Editing an antibody Fv against human CRTAM

The target is the Ig-like V-type domain of human cytotoxic and regulatory T-cell molecule (CRTAM): SLTNHTETITVEEGQTLTLKCVTSLRKNSSLQWLTPSGFTIFLNEYPALKNSKYQLLHHSANQLSITVPNVTLQDEGVYKCLHYSDSVSTKEVKVIV

The starting antibody Fv is: VH: QVQLVQSGAEVKKPGASVKVSCKASGYTILLLIIHWVRQAPGQGLEWMGRILFYDDEAKYAPRLQDRVTMTRDTSTSTVYMELSSLRSEDTAVYYCARSHLPEFYFSLVWGQGTTVTVSS VL: DVVMTQSPLSLPVTLGQPASISCKSSQSLYDYFFGNLLNWFQQRPGQSPRRLIYKGSDRASGVPDRFSGSGSGTDFTLKISRVEAEDVGVYYCMQPSFSSLTFGQGTRLEIK

Predicted starting complex, target first:
């Protein structure tokens, strides 16, 4: 679920990482995944990184899930999911490879 | 850095409509939020609404929602604000202002303003 | 609905003296991840507003260090340590949100 807490996921190199962000349902809201470096991966269903390996798994009014296939050590770090409505909620996911 | 360039001044009669453009130049326009804010002579700033470049849905101030329409053209990086059924109290300087995700709370930059005069 | 209330609305100040402007919100503007969601803008006569302070206390690029912001939650203050002639104008606090912007009424700063 989307909270202000940090979740940790461990994944083996070469495997597929799944990042799932589930929120409460809000009117006129948007969901965004950020890389550990702060770059936007997806804003809703729209990719914002050119030629990246990130893939959309699922997008709905209250969920944005993405995958990172063939994980390497360079994919390690803290990913952030932001949920925009009249307020902003943030979920941090620490990924260890 | 993103710059905003607005269309020129307009003089209109009551009952007419005005359409003001705001062209954004710079990087990642998909992440841009464009707000419209107006300021009547000697008055404060009044938020009118905003539009997101990544989709065509806008949100409007309740006071104006029946008369204002905002649209965007991603191919020209331009946002339009149209205000219909003009009245003399709509005389104001109309500003576009942009922010960008995720830093929408501190990235706001203003256009040069467009003067709209409504007189009989 | 957030209401932003500035005081004073008119602020005559002697050149070289300090000035202080208050902005109070009807709800806390503090966000755990982003800090205080409050900006200060300066609008000089005949010009567009320009950003002075964001996150309640951070100076925008190019803003002189005589401008400072402080406060948290519902109570915020903009201070000018030594007012100069170029500081004449109207100062606005503003709360950003994803859906809208909320402005204070403005504080007109004049040299007396």
């Amino acid at each position: 679920s989307l909270t202000n807490h940090t979740e940790t996921i461990t994944v083996e190199e070469g495997q597929t990482l799944t990042l799932k962000c589930v929120t409460s349902l809000r009117k006129n809201s948007s969901l965004q995944w950020l890389t550990p470096s702060g770059f936007t991966i997806f804003l809703n269903e729209y990719p914002a990184l050119k030629n990246s390996k990130y893939q959309l798994l699922h997008h709905s009014a209250n969920q944005l899930s993405i995958t990172v296939p063939n994980v390497t050590l360079q994919d390690e770090g803290v990913y952030k999911c932001l949920h925009y409505s009249d307020s902003v909620s943030t979920k941090e996911v620490k990924v260890i490879v | 850095q993103v710059q905003l360039v607005q269309s020129g001044a307009e003089v209109k009669k009551p009952g007419a409509s005005v359409k003001v453009s705001c062209k954004a130049s710079g990087y990642t326009i998909l992440l841009l939020i464009i707000h419209w804010v107006r300021q009547a002579p000697g008055q404060g700033l009044e938020w009118m609404g905003r539009i997101l470049f990544y989709d065509d849905e806008a949100k409007y101030a309740p006071r104006l929602q029946d008369r204002v329409t905002m649209t965007r053209d991603t191919s020209t990086s331009t946002v339009y604000m149209e205000l219909s059924s003009l009245r003399s109290e709509d005389t104001a300087v109309y500003y576009c202002a942009r922010s960008h995700l995720p830093e929408f709370y501190f990235s706001l930059v203003w256009g040069q303003g467009t003067t709209v005069t409504v007189s009989s | 609905d957030v209401v932003m209330t500035q005081s004073p609305l008119s602020l005559p100040v002697t050149l070289g003296q300090p000035a202080s402007i208050s902005c109070k919100s009807s709800q806390s503007l503090y966000d755990y991840f982003f800090g205080n969601l409050l900006n200060w803008f300066q609008q000089r006569p005949g010009q567009s507003p320009r950003r002075l302070i964001y996150k309640g206390s951070d100076r925008a690029s190019g803003v002189p260090d005589r401008f400072s912001g402080s406060g948290s939650g519902t109570d915020f203050t903009l201070k000018i340590s030594r007012v100069e002639a170029e500081d004449v104008g109207v100062y606005y606090c503003m709360q950003p949100s994803f859906s809208s912007l909320t402005f204070g009424q403005g504080t007109r700063l004049e040299i007396k």

Numbering is sequential along each chain. Antibody residues are marked heavy or light, and unmarked residues belong to the target. All structures and binding effects here are computed, not measured.

The site spans strands bearing L34, L43, L82, Y84 and V88, interspersed with polar S30, Q32 and T90, and loops that supply N28, T40 and Y46. Each design is made from, and compared with, the incumbent, the best design so far.

Design 1 combines heavy L31N/K59R/P102T with light F98L. Heavy L31 rests on T40 and L43, heavy K59 grazes D86, heavy P102 meets L34, and light F98 lies against Y84. Predicted binding is greatly reduced, and no reliable pose emerges. Weakening several nonpolar contacts may be responsible, but the edits cannot be separated.

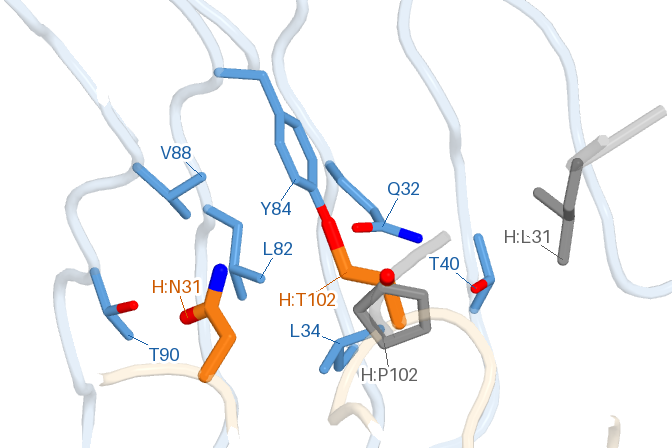
Heavy P102T/L31N near target Q32, L34, T40 and Y84, with old side chains gray, new ones orange and target residues blue. The close-ups each come from a single predicted structure, whose polar contacts are dashed; the description keeps to bonds found in a majority of the models.

Design 2 makes heavy L31H/F104L and light F34L/S99H. Besides heavy L31's contacts, this involves heavy F104 on Y84 and V88, light F34 on L82 and V88, and light S99 at the fringe of S85 and D86. The modelled interface deteriorates sharply. The binder cannot be placed with confidence, perhaps partly because leucines cover the hydrophobic strands less fully than rings do.

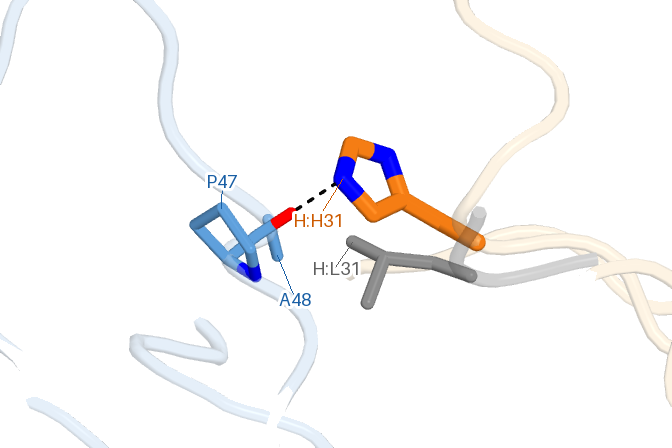
Heavy L31H near target P47 and A48, with the old binder laid onto the new pose.

Design 3 introduces heavy L31T/L101N/P102T and light F33T. Heavy L31 and heavy P102 cover T40, L43 and L34, heavy L101 bridges L43 and Y84, and light F33 touches N4, T90 and E92. This is expected to be a far weaker binder. Its pose is uncertain, and small polar side chains probably make poor substitutes for the nonpolar packing.

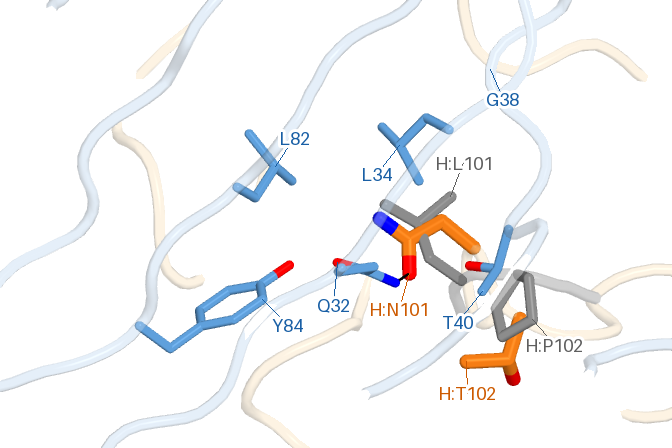
Heavy L101N/P102T near target Q32, L34, T40 and Y84, with the old binder laid onto the new pose.

Design 4 has one edit, heavy Y54E, at a tyrosine that hydrogen-bonds to S30 and lies against L43. The edit is predicted to destabilize the complex severely, leaving no dependable pose. A likely reason is that glutamate removes the ring and brings a charge that is costly to bury beside leucine.

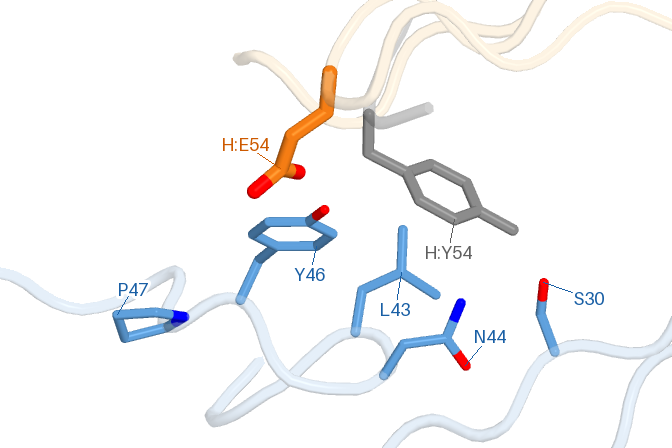
Heavy Y54E with target S30, L43, N44 and Y46.

Design 5, heavy Y54H/H100R/S107T, changes the same tyrosine and two residues without steady target contacts. Predicted binding is essentially unchanged, so the starting design remains the incumbent. Heavy H54 keeps the S30 hydrogen bond and the L43 contact, suggesting that a smaller polar ring can do tyrosine's job. The other two positions still do not engage the target.

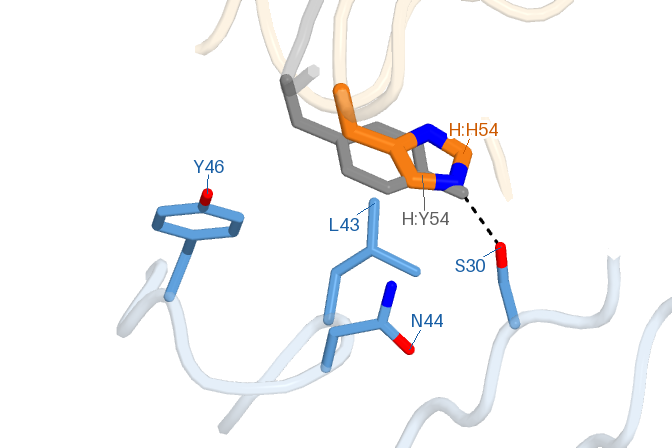
Heavy Y54H with target S30, L43, N44 and Y46.

Design 6 joins heavy T28N/Y54H to light F98Y. Heavy T28 has no steady contact, heavy Y54 engages S30 and L43, and light F98 meets Y84. The modelled interface improves, and all three edits enter the incumbent. Both new rings keep their partners, heavy N28 brushes A48, and heavy P102 gains contact with Q32. These small differences do not identify the helpful edit.

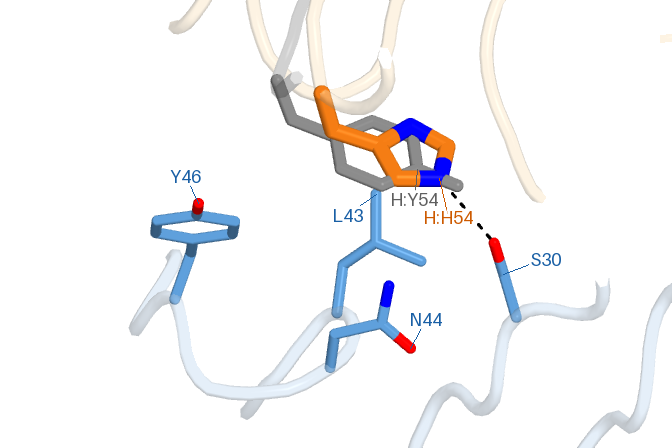
Heavy Y54H beside target S30, L43, N44 and Y46.

Design 7 enlarges the ring on Y84 through light Y98W. Predicted binding stays about the same, and the edit is not kept. Tryptophan retains Y84, reaches S87 and V88, and hydrogen-bonds to the S85 backbone, while heavy E57 loses its packing against N28. Added contacts need not bring a net gain.

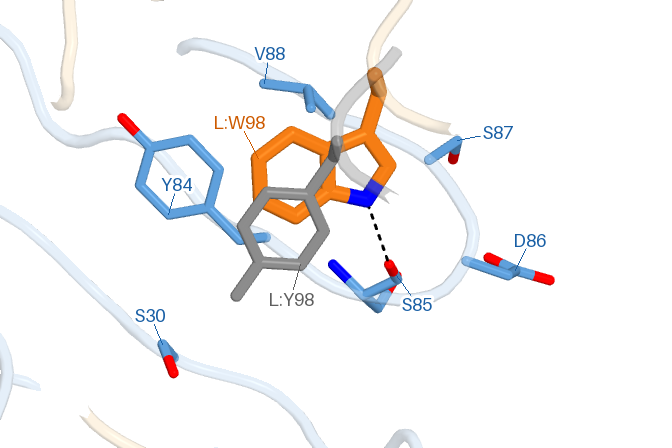
Light Y98W with target Y84, S85, S87 and V88.

Design 8 is heavy L30M/L31W/E57Q. Heavy L30 rests on Y46, heavy L31 covers T40 and L43, and heavy E57 hydrogen-bonds to N28. A weaker binder is expected. The methionine leaves Y46 and only skims L43, the tryptophan extends to A48, and the glutamine touches N28 without the hydrogen bond. The losses may outweigh the extra reach.

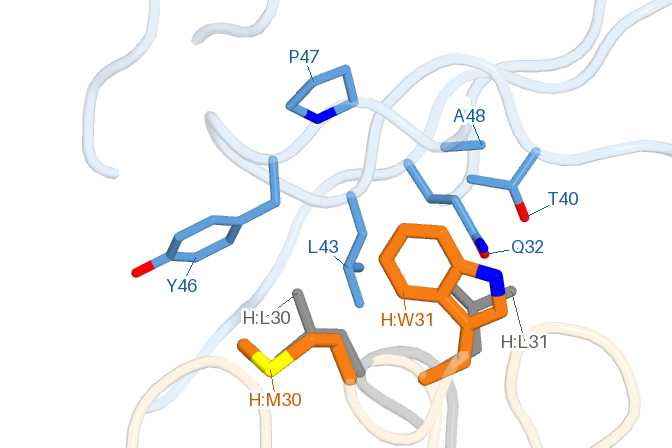
Heavy L31W/L30M with target T40, L43, Y46 and A48.

Design 9 makes heavy H54F/D55N/F104W. The histidine bonds to S30, the aspartate has no steady partner, and the phenylalanine covers Y84 and V88. Predicted binding is probably reduced. Heavy F54 lies against L43, N44 and Y46, heavy N55 grazes S30, and heavy W104 holds only V88. Phenylalanine's inability to hydrogen-bond to S30 is one plausible cost.

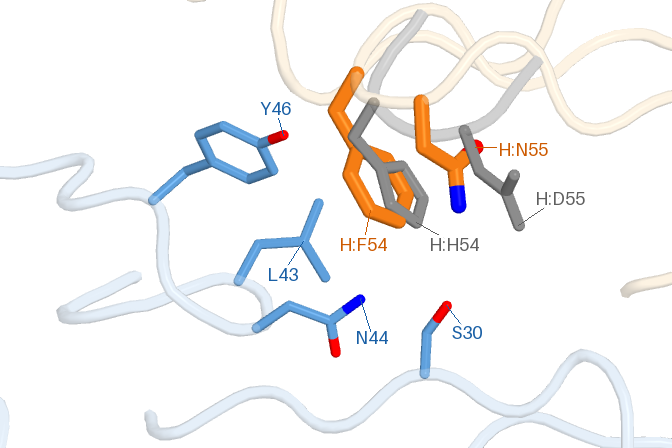
Heavy H54F/D55N with target S30, L43, N44 and Y46.

Design 10 takes heavy F104W alone, at the contact with Y84 and V88. It is predicted to stabilize the complex slightly and joins the incumbent. Here tryptophan keeps both partners, perhaps covering them more fully. The probable loss in design 9 therefore seems to involve its other edits.

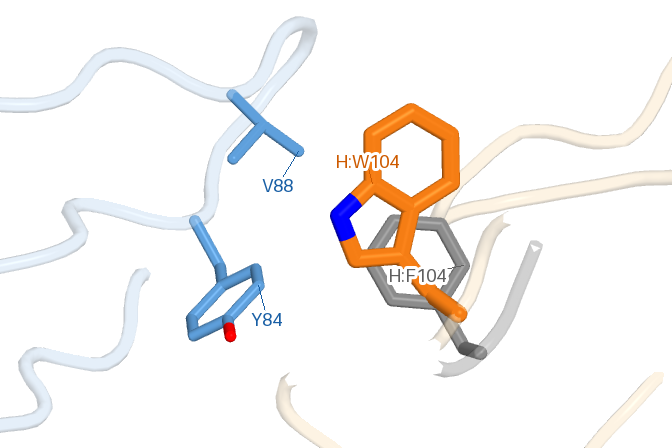
Heavy F104W with target Y84 and V88.

Design 11, light F34M, replaces the ring lying on L82 and V88. The modelled interface is about as good as before, and the incumbent stands. Methionine keeps only V88, but new heavy-chain contacts with Y46 and A48 may compensate.

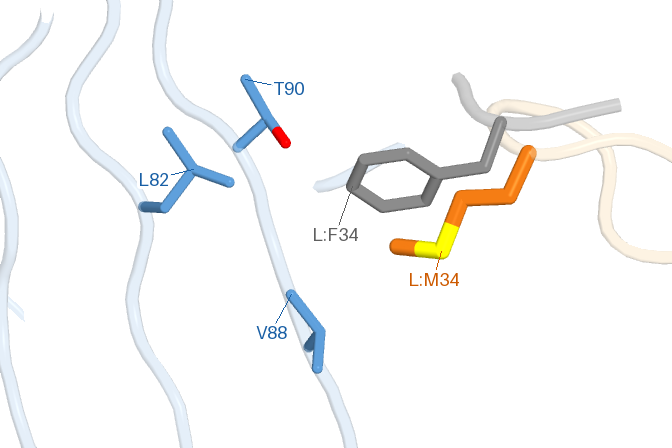
Light F34M with target L82, V88 and T90.

Design 12 is heavy N28I/P102Y/W104L, altering a marginal contact with A48, the proline on L34, and the ring on Y84 and V88. Predicted binding falls steeply. The pose shifts, with heavy I28 on Y46, heavy Y102 on T40, L43 and A48, and heavy L104 scarcely reaching Y84. Tyrosine may not fit the proline's place, and leucine may be too small to replace tryptophan.

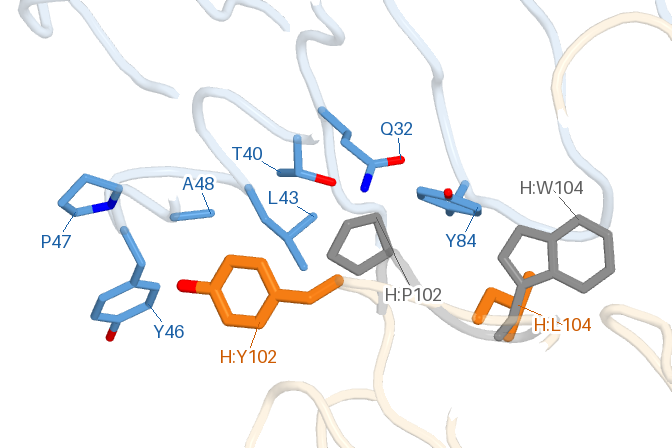
Heavy P102Y/W104L near target T40, L43, A48 and Y84, with the old binder laid onto the new pose.

Design 13 changes only the proline on L34, through heavy P102Q. The result is expected to be a much weaker binder, with no trustworthy pose. Proline probably supplies both a compact nonpolar contact and a restrained CDR-H3 backbone, which would also fit the losses in designs carrying threonine or tyrosine here.

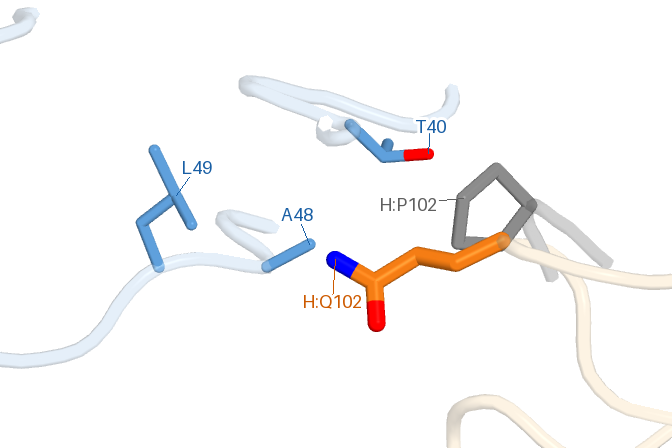
Heavy P102Q near target T40, A48 and L49, with the old binder laid onto the new pose.

Design 14 combines heavy L30I/E57D/F106Y with light Y32S. Heavy L30 touches Y46, heavy E57 bonds to N28, heavy F106 lacks a steady contact, and light Y32 meets N4. Predicted binding is improved, and all four edits are carried forward. Heavy I30 keeps Y46, which heavy H54 now also reaches. Heavy D57 touches N28 without the hydrogen bond, while heavy Y106 and light S32 have no steady partners. The contacts do not clearly explain the gain.

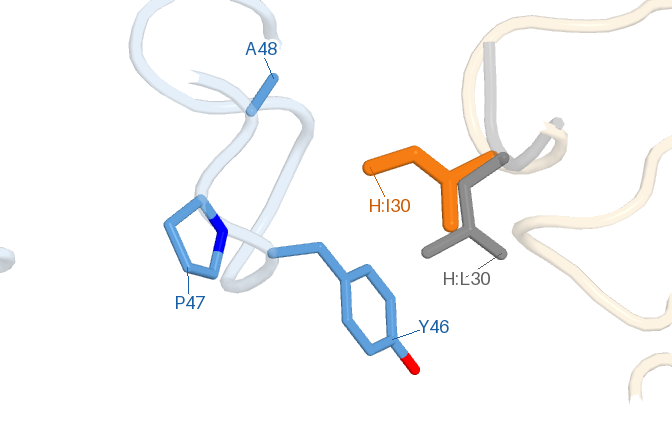
Heavy L30I with target Y46, P47 and A48.

Design 15, heavy H54T/P102N/W104K, replaces the histidine on S30, L43 and Y46, the proline on L34, and the tryptophan on Y84 and V88. The modelled interface deteriorates greatly. Heavy T54 engages only Y46, heavy N102 trades L34 for a hydrogen bond to T40, and heavy K104 finds no steady partner. New polar bonds apparently cannot repay the lost packing.

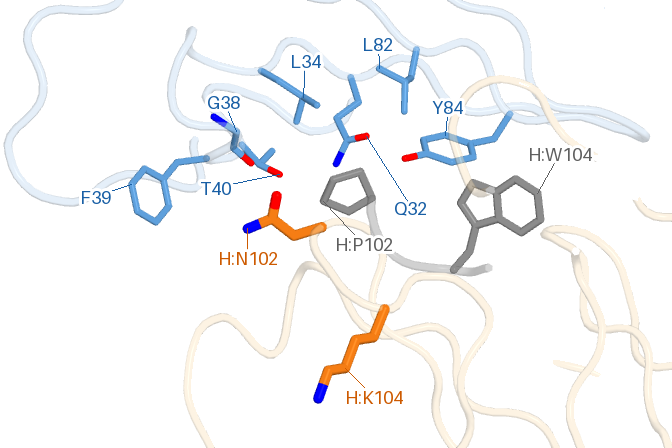
Heavy P102N/W104K with target Q32, L34, T40 and Y84.

The best overall is design 14, carrying heavy T28N/L30I/Y54H/E57D/F104W/F106Y and light Y32S/F98Y. It has a confidently modelled interface and is expected to be a far stronger binder than the starting Fv.

Its sequence is: VH: QVQLVQSGAEVKKPGASVKVSCKASGYNIILLIIHWVRQAPGQGLEWMGRILFHDDDAKYAPRLQDRVTMTRDTSTSTVYMELSSLRSEDTAVYYCARSHLPEWYYSLVWGQGTTVTVSS VL: DVVMTQSPLSLPVTLGQPASISCKSSQSLYDSFFGNLLNWFQQRPGQSPRRLIYKGSDRASGVPDRFSGSGSGTDFTLKISRVEAEDVGVYYCMQPSYSSLTFGQGTRLEIK

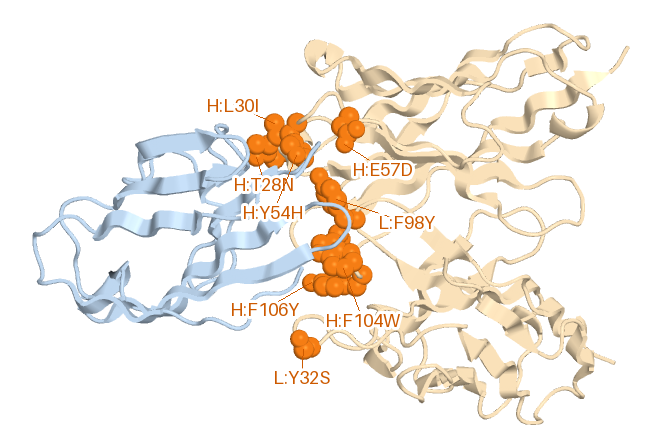
The final complex, with the target pale blue, the binder pale orange and side chains that differ from the start as orange spheres.

Against this target, the predictions favor nonpolar and aromatic coverage of the strands. The clearest preferences are proline at heavy 102 against L34, a large aromatic at heavy 104 over Y84 and V88, and a hydrogen-bonding ring, histidine or tyrosine, at heavy 54 beside S30 and L43. With less direct evidence, they favor aliphatic residues at heavy 30, 31 and 101 against Y46, T40, L43 and Y84, and a ring at light 98 on Y84. Light F33 on L2 and T90 and light F34 on L82 and V88 extend the coverage, and the latter position tolerates methionine. The predictions disfavor replacing the proline, putting glutamate at heavy 54, or exchanging several packing residues for smaller or polar ones, even when new hydrogen bonds form.